Changing a minibinder against leucyl/phenylalanyl-tRNA--protein transferase

A tryptophan on a beta strand marks this site on the target, a bacterial leucyl/phenylalanyl-tRNA--protein transferase. The binder is an 87-residue miniprotein. All structures and binding outcomes here come from computational prediction rather than measurement.

Target sequence: MQYDIASIIQGYAQGYFLMADDNDCLGWYGSRDRTLIPLDERFRYPKSLQRVLNQERFTVAINRDFAAVVAGCANRESTWISQELQEIYRLLYQTGYAYSFETWQGEELAGGILGIVIGGAFIGESMFYRIPEGSKVAMVKLVERLRQREFVMFDAQMMNPHLERFGAYRIKDKEYKTLLEKALLSPSTLI

Starting binder: MKVEKLSAEELINRNRVLQRVVREEWEKGEPDLEPAILARIGDRKVFIGNGIDDDGNPSYVVYDIATKEEHELKSEEELRAFLESLE

This is the structural model for those sequences.
């Protein structure tokens, strides 16, 4: 199946995102309320996670094993990450738009966050872990990296209780699209 | 996945299906996701988003990817007329 990467990126750049429906059919979606992870002082996390961070048990990598992160995310979220969407993530990786932000213990993948980067926007698609705390540490380290690289936004798409502990907040779609336009003009790179 | 070229009628039929899904979710109090159709109509590439406004009425947004113009439409009749104008 041939994919039009340019149209896919245009969709994300306009505030839409892909998901598979209950019949494994790929579709575009928007949302009236979008969830962001704050990159400013509102970002926070539980005291128990601070203790894990102080132990420095994990090392961070970007795109060390993108395929493993996609596979891990798809296994966990099989209802909306279809085989077709996995192929799209692979192509976005090959063309420089998709990234995995990973935590490792030596040669063992501890966790990862799968996202799409367009300008100064990091659009978080999914995350998973194999070792307890792997994805939570990845989240904190990713925010540090996005701050360093002067990203404008960390889009998490939809709220869930896991994200609230990090200070996640909702904004209306019109405000989201305005912020996204600003982010797209930023020369930021995740590298 | 390819961007399909669709007529105004084909787009109306597909959006009608999506509006039923959106209505069901709205009635449950979970109106967060708004399904959209990416398609070509005439010589334009558009997203057509399906939602429900604060008063419980159907709403549609036709977004032209090339020009970045948005057209908010408040009924299926308005959507049909607008899509027909693009054919």
């Amino acid at each position: 199946m041939q994919y039009d990467i340019a149209s896919i990126i245009q969709g994300y750049a306009q505030g839409y995102f892909l998901m598979a429906d209950d019949n494994d059919c790929l579709g575009w979606y928007g949302s009236r309320d979008r969830t962001l992870i704050p990159l400013d002082e509102r970002f926070r996390y539980p005291k128990s996670l601070q203790r894990v961070l102080n132990q420095e048990r994990f090392t961070v990598a970007i795109n060390r094993d993108f395929a493993a992160v996609v596979a891990g995310c798809a296994n966990r979220e099989s209802t909306w990450i279809s085989q077709e969407l996995q192929e799209i993530y692979r192509l976005l990786y090959q063309t420089g738009y998709a990234y995995s932000f990973e935590t490792w213990q030596g040669e063992e993948l501890a966790g990862g966050i799968l996202g799409i980067v367009i300008g100064g926007a990091f659009i978080g698609e999914s995350m998973f872990y194999r070792i307890p705390e792997g994805s939570k540490v990845a989240m904190v380290k990713l925010v540090e990296r996005l701050r360093q690289r002067e990203f404008v936004m960390f889009d998490a798409q939809m709220m869930n209780p896991h994200l609230e502990r990090f200070g996640a907040y909702r904004i209306k779609d019109k405000e989201y699209k305005t912020l996204l336009e600003k982010a797209l003009l930023s020369p930021s790179t995740l590298i | 996945m390819k961007v399909e070229k669709l007529s105004a009628e084909e787009l109306i039929n597909r959006n009608r299906v999506l509006q039923r899904v959106v209505r069901e979710e709205w009635e449950k109090g979970e109106p967060d996701l708004e399904p959209a159709i990416l398609a070509r109509i005439g010589d334009r590439k558009v997203f057509i988003g399906n939602g429900i406004d604060d008063d419980g009425n159907p709403s549609y947004v036709v977004y032209d990817i090339a020009t970045k113009e948005e057209h908010e439409l408040k009924s299926e009749e308005e959507l049909r007329a607008f899509l027909e104008s693009l054919e």

Each candidate is made from, and compared with, the template, meaning the best design so far. Changes are always to binder residues.

Q: Consider Ala36→Lys with Ile65→Met. Does the pair raise, lower, or preserve predicted binding?

A: Preserves it, and the template stays. On the binder's first strand, Lys36 keeps alanine's packing against target Tyr16 and Trp28 and its backbone hydrogen bond to Trp28, while also reaching Tyr29. In a binder loop, Met65 still meets target Gln10, adding a backbone hydrogen bond there and contact with Ser7. These additions bring no evident benefit.

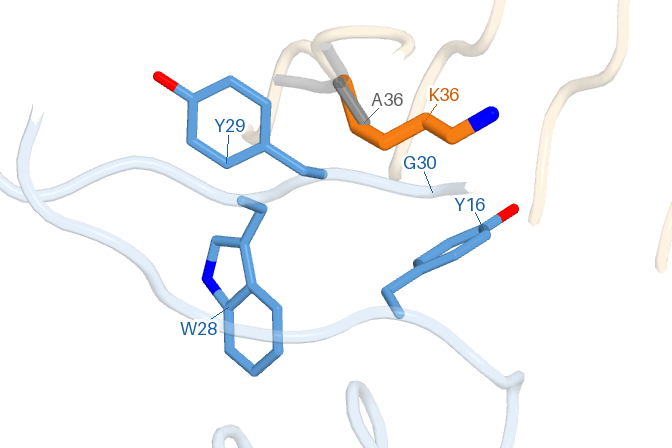
Ala36→Lys beside target Tyr16, Trp28 and Tyr29, with the old side chain gray, the new one orange and target residues blue. In every panel, a dashed line is a polar contact in that particular model; some don't hold up in repeat predictions, and the text doesn't count them.

Q: If Leu38→Trp and Phe47→Tyr go into the binder, is the modelled complex more or less stable?

A: Far less stable. In the template, both strand residues rest on target Trp28, and binder Phe47 also meets target Gly11 and Tyr16. The candidate cannot be placed reliably. Extra bulk or a buried hydroxyl may disrupt this patch, but neither change is isolated.

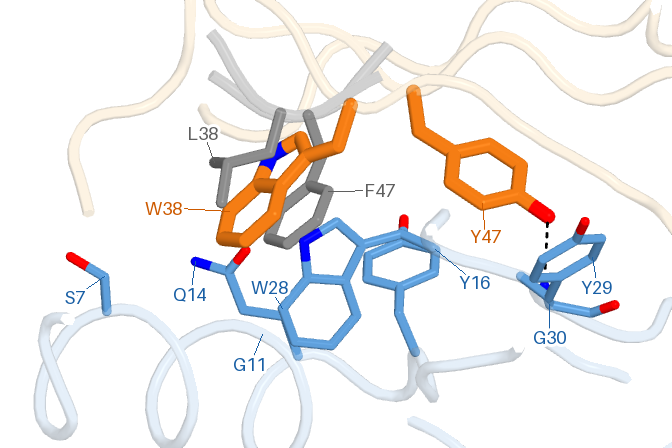
Leu38→Trp and Phe47→Tyr near target Gly11, Tyr16 and Trp28.

Q: Is predicted binding gained or reduced with Leu33→His?

A: Neither; it is about unchanged, and leucine stays. On the first strand, histidine keeps leucine's contacts with target Phe17, Tyr29 and Met158 and adds Met19. Its ring apparently substitutes adequately among these aromatic and sulfur-containing side chains.

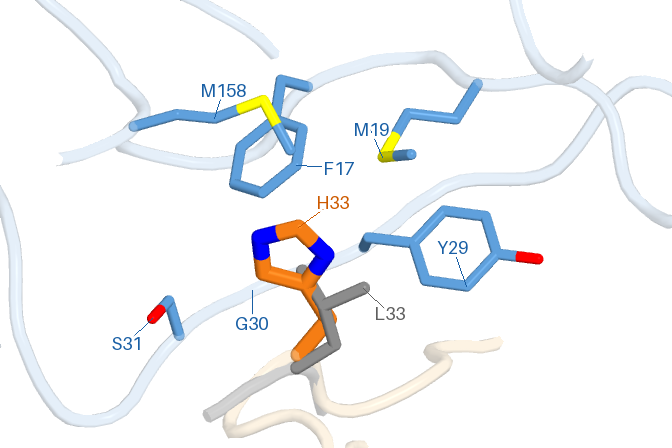
Leu33→His among target Phe17, Met19, Tyr29 and Met158.

Q: Assess whether the candidate with Leu33→Lys and Leu38→Ile is likely to gain or lose affinity.

A: It is predicted to lose a great deal. The template's leucines cover target Phe17, Tyr29, Met158 and Trp28, whereas the candidate has no dependable bound arrangement. A charge in that greasy patch is a plausible cause, though isoleucine's different branching may contribute.

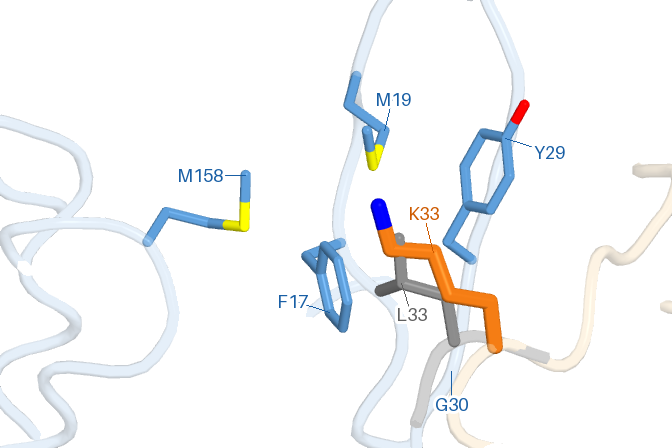
Leu33→Lys near target Phe17, Tyr29 and Met158.

Q: Consider Phe47→Leu with Lys68→Glu. Does the pair raise, lower, or preserve computed binding?

A: Lowers it sharply. Leucine on the second strand still touches target Tyr16 and Trp28 but no longer reaches Gly11. Binder position 68, which only grazed target Gln14, now hydrogen-bonds to Gln10. Glycine leaves a space that a flat ring may fill better, although the two changes cannot be separated.

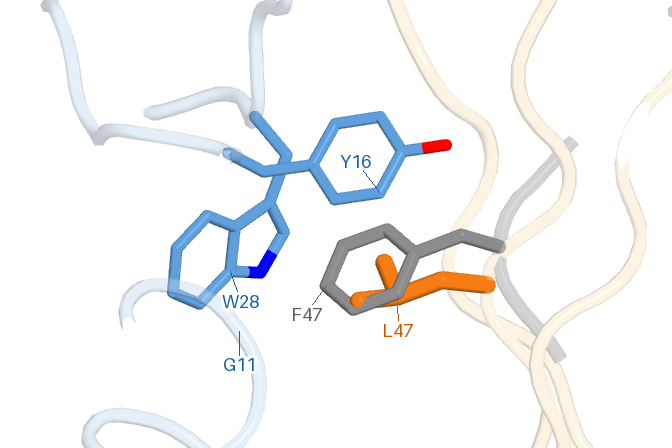
Phe47→Leu beside target Gly11, Tyr16 and Trp28.

Q: If Tyr63→Phe goes into the binder, is the modelled complex more or less stable?

A: More stable, and this becomes the template. The third-strand ring keeps its packing against target Gln14 and gives up a hydrogen bond to it. Elsewhere, binder Val3 meets target Asp4, and binder Lys68 bonds to target Gln10. Perhaps the hydroxyl's bond does not repay the cost of shedding water.

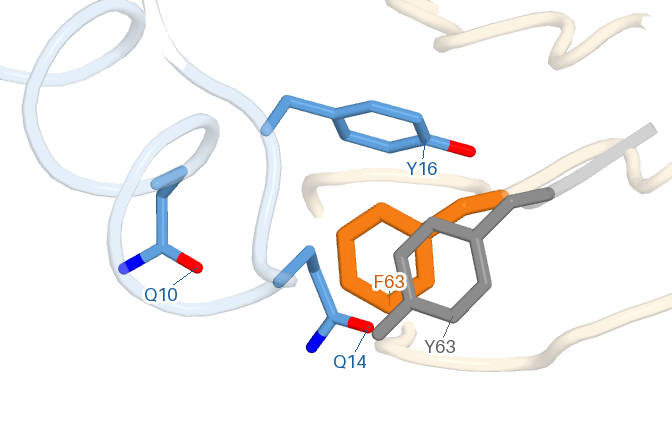
Tyr63→Phe beside target Gln10, Gln14 and Tyr16.

Q: Is predicted binding gained or reduced with Ala36→Glu and Phe47→Tyr?

A: Greatly reduced. Both original residues lie against target Tyr16 and Trp28, and no trustworthy placement emerges for the candidate. Added polarity may suit those rings poorly. Both candidates carrying binder Tyr47 fare badly, but each has a second change.

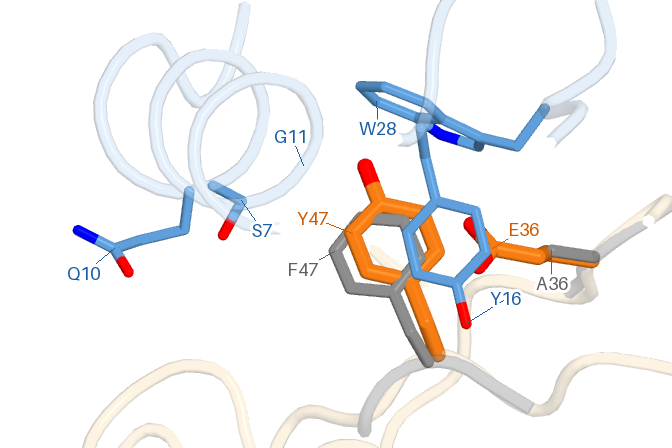
Ala36→Glu and Phe47→Tyr, overlaid on the template's pose, near target Gly11, Tyr16 and Trp28.

Q: Assess whether the candidate with Glu34→Asn and Lys68→Asn is likely to gain or lose affinity.

A: A large loss is expected. In the template, binder Glu34 pairs its backbone with target Gly30 and lies against Arg32, while binder Lys68 bonds to target Gln10. The candidate's contacts are too uncertain to read. Shorter, neutral asparagine may lack the reach or charge these positions need.

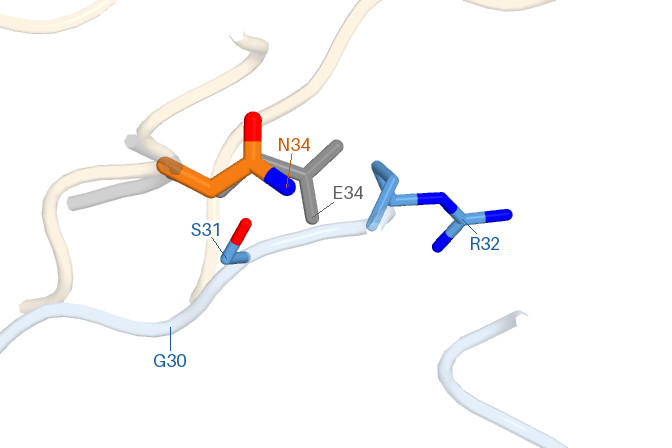
Glu34→Asn beside target Gly30, Ser31 and Arg32.

Q: Consider Asn15→Ser with Glu70→Lys. Does the pair raise, lower, or preserve predicted binding?

A: Raises it, and both enter the template. On the binder's fourth strand, Glu70 only brushes target Gln14 and Lys177, whereas lysine hydrogen-bonds to Gln14 and forms a salt bridge with target Glu181. Binder helix position 15 makes no lasting contact either way, so the charge reversal is the likelier, though unproven, cause.

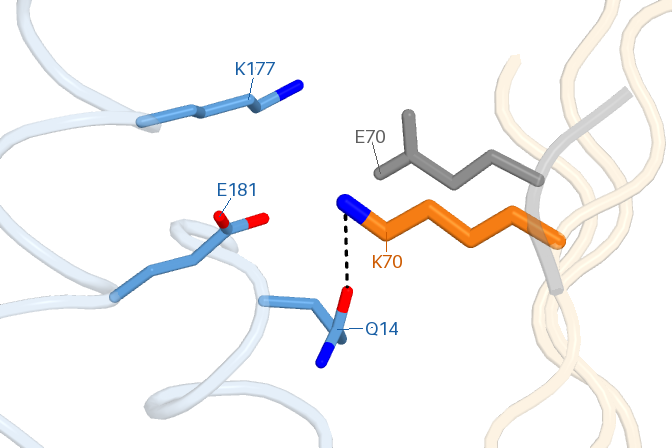
Glu70→Lys near target Gln14, Lys177 and Glu181.

Q: If Ile52→Met and Phe63→Tyr go into the binder, is the modelled complex more or less stable?

A: Less stable. Methionine on the second strand preserves the backbone hydrogen bond to target Arg32, and tyrosine restores the bond to target Gln14. The result agrees with the earlier preference for phenylalanine, though methionine may share the blame.

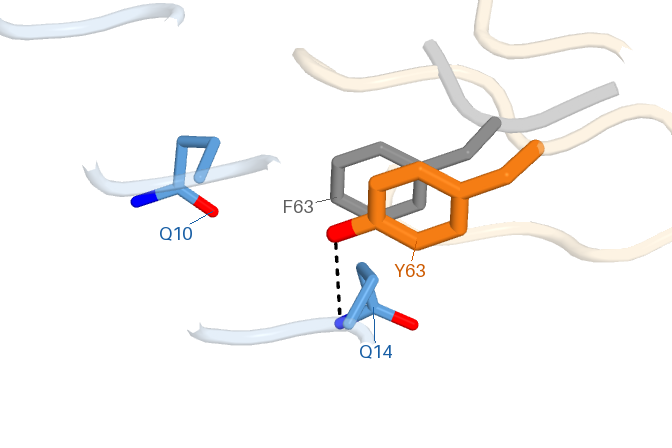
Phe63→Tyr beside target Gln10 and Gln14.

Q: Is computed binding gained or reduced with Pro31→Ser and Val61→Ser?

A: Gained, and both are carried forward. Where the loop proline only skims target Arg32, binder Ser31 makes a backbone hydrogen bond to it, and binder Ile52 now packs against the same arginine. Binder position 61 acquires just a faint contact with target Tyr16. Removing proline's constraint may let the loop settle, but neither serine is tested alone.

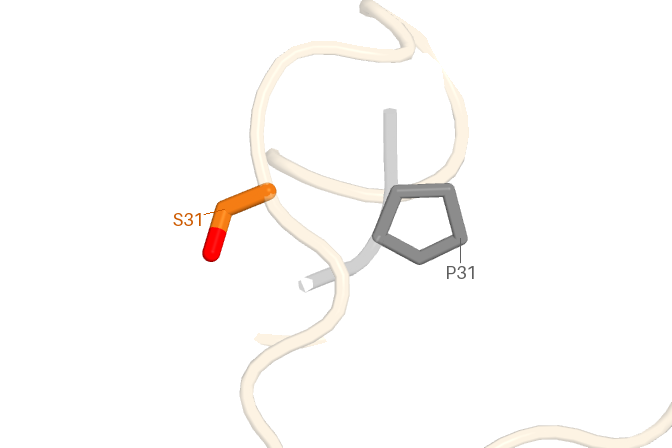
Pro31→Ser, with the earlier binder overlaid on the new pose and no target residue near enough to draw.

Q: Assess whether the candidate with Val22→Trp and Ile52→Gln is likely to gain or lose affinity.

A: It is predicted to lose affinity. Tryptophan in the helix hardly reaches target Arg32, just like valine, and glutamine gives up isoleucine's packing there. Binder Asp32 and Glu34 also lose their salt bridges to that arginine, suggesting that isoleucine helps hold it in place.

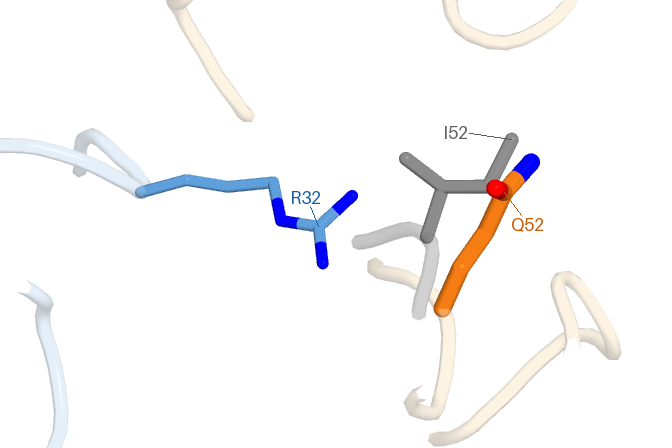
Ile52→Gln beside target Arg32.

Q: Consider Asp32→Leu with Ala36→Gly. Does the pair raise, lower, or preserve predicted binding?

A: Lowers it greatly. Leucine in the loop removes a like charge near target Asp33, but forfeits a hydrogen bond to Ser31 and the salt bridge to Arg32. Binder Glu34 loses its bridge too. Glycine keeps the backbone bond to target Trp28 without alanine's packing on that ring and Tyr16. Either loss could matter.

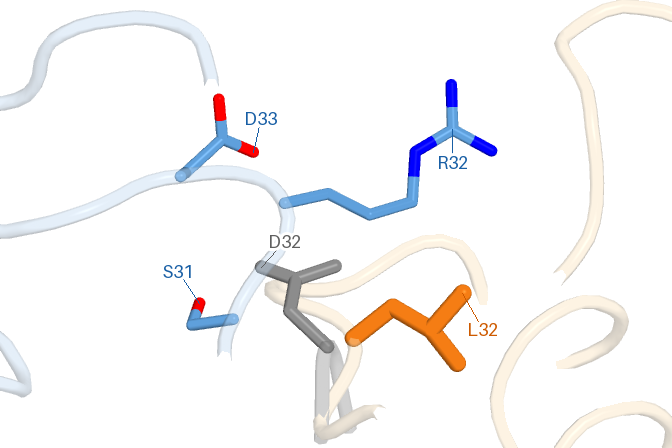
Asp32→Leu beside target Ser31, Arg32 and Asp33.

Q: If Ile52→Val and Phe63→Asp go into the binder, is the modelled complex more or less stable?

A: Less stable. Aspartate trades packing on target Gln14 for a hydrogen bond to Tyr16 and a salt bridge with Lys177. The smaller valine scarcely meets target Arg32, which loses its bridges to binder Asp32 and Glu34. The new polar contacts apparently cannot compensate.

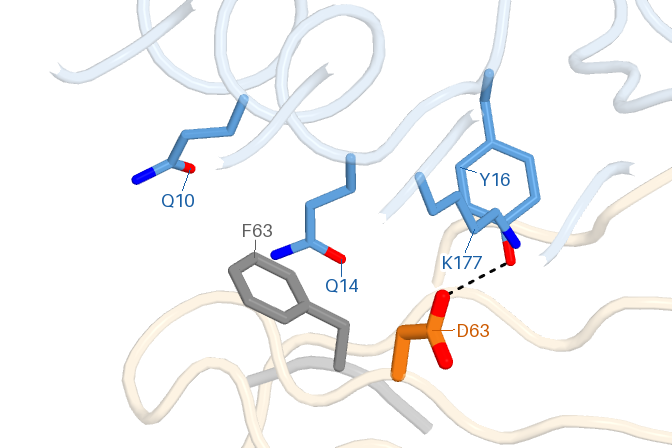
Phe63→Asp near target Gln14, Tyr16 and Lys177.

Q: Is predicted binding gained or reduced with Phe63→Asn?

A: Reduced. Asparagine hydrogen-bonds to target Tyr16 but abandons the packing against Gln14. Target Arg32 also shifts partners, gaining a salt bridge with binder Asp54 while losing those with Asp32 and Glu34 and its packing with Ile52. A nonpolar ring again seems worth more here than a hydrogen bond.

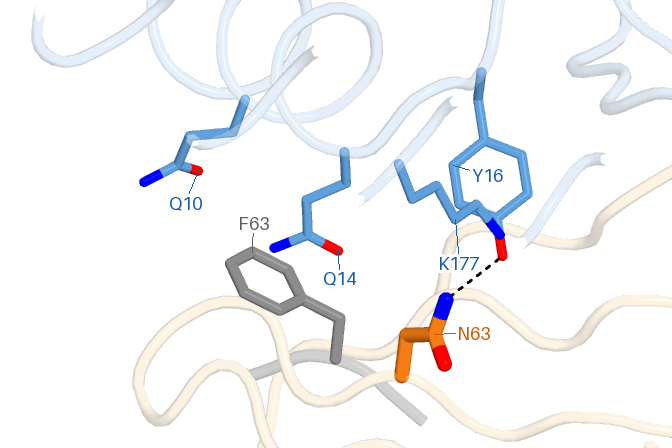
Phe63→Asn near target Gln14, Tyr16 and Lys177.

The best design combines Asn15→Ser, Pro31→Ser, Val61→Ser, Tyr63→Phe and Glu70→Lys. It is predicted to bind far better than the start, with a confidently modelled interface.

Final binder: MKVEKLSAEELINRSRVLQRVVREEWEKGESDLEPAILARIGDRKVFIGNGIDDDGNPSYSVFDIATKEKHELKSEEELRAFLESLE

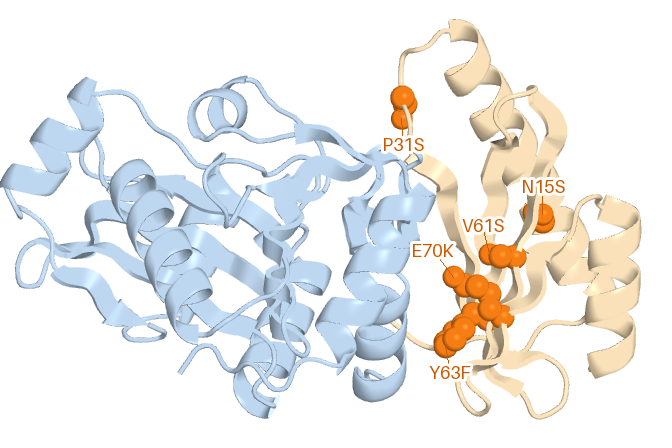
The final complex, with the target pale blue, the binder pale orange and side chains that differ from the start as orange spheres.

The predictions favor a binder strand whose backbone pairs with target Gly30 and Trp28 through positions 34 and 36, flanked by nonpolar packing from binder Leu33, Leu38 and Phe47. Histidine is tolerated at 33, as is lysine at 36. Around target Arg32, they favor binder acids at 32 and 34, isoleucine at 52 and, less certainly, serine at 31.

Phenylalanine at binder position 63 is the best-isolated preference, ahead of tyrosine and asparagine. Lysine at 70 appears in an improved pair, although its salt bridge does not persist in the final model. Judging from paired changes, the predictions discourage lysine at 33, glycine or glutamate at 36, replacing Leu38 or Phe47, and disturbing the residues that surround the target's arginine.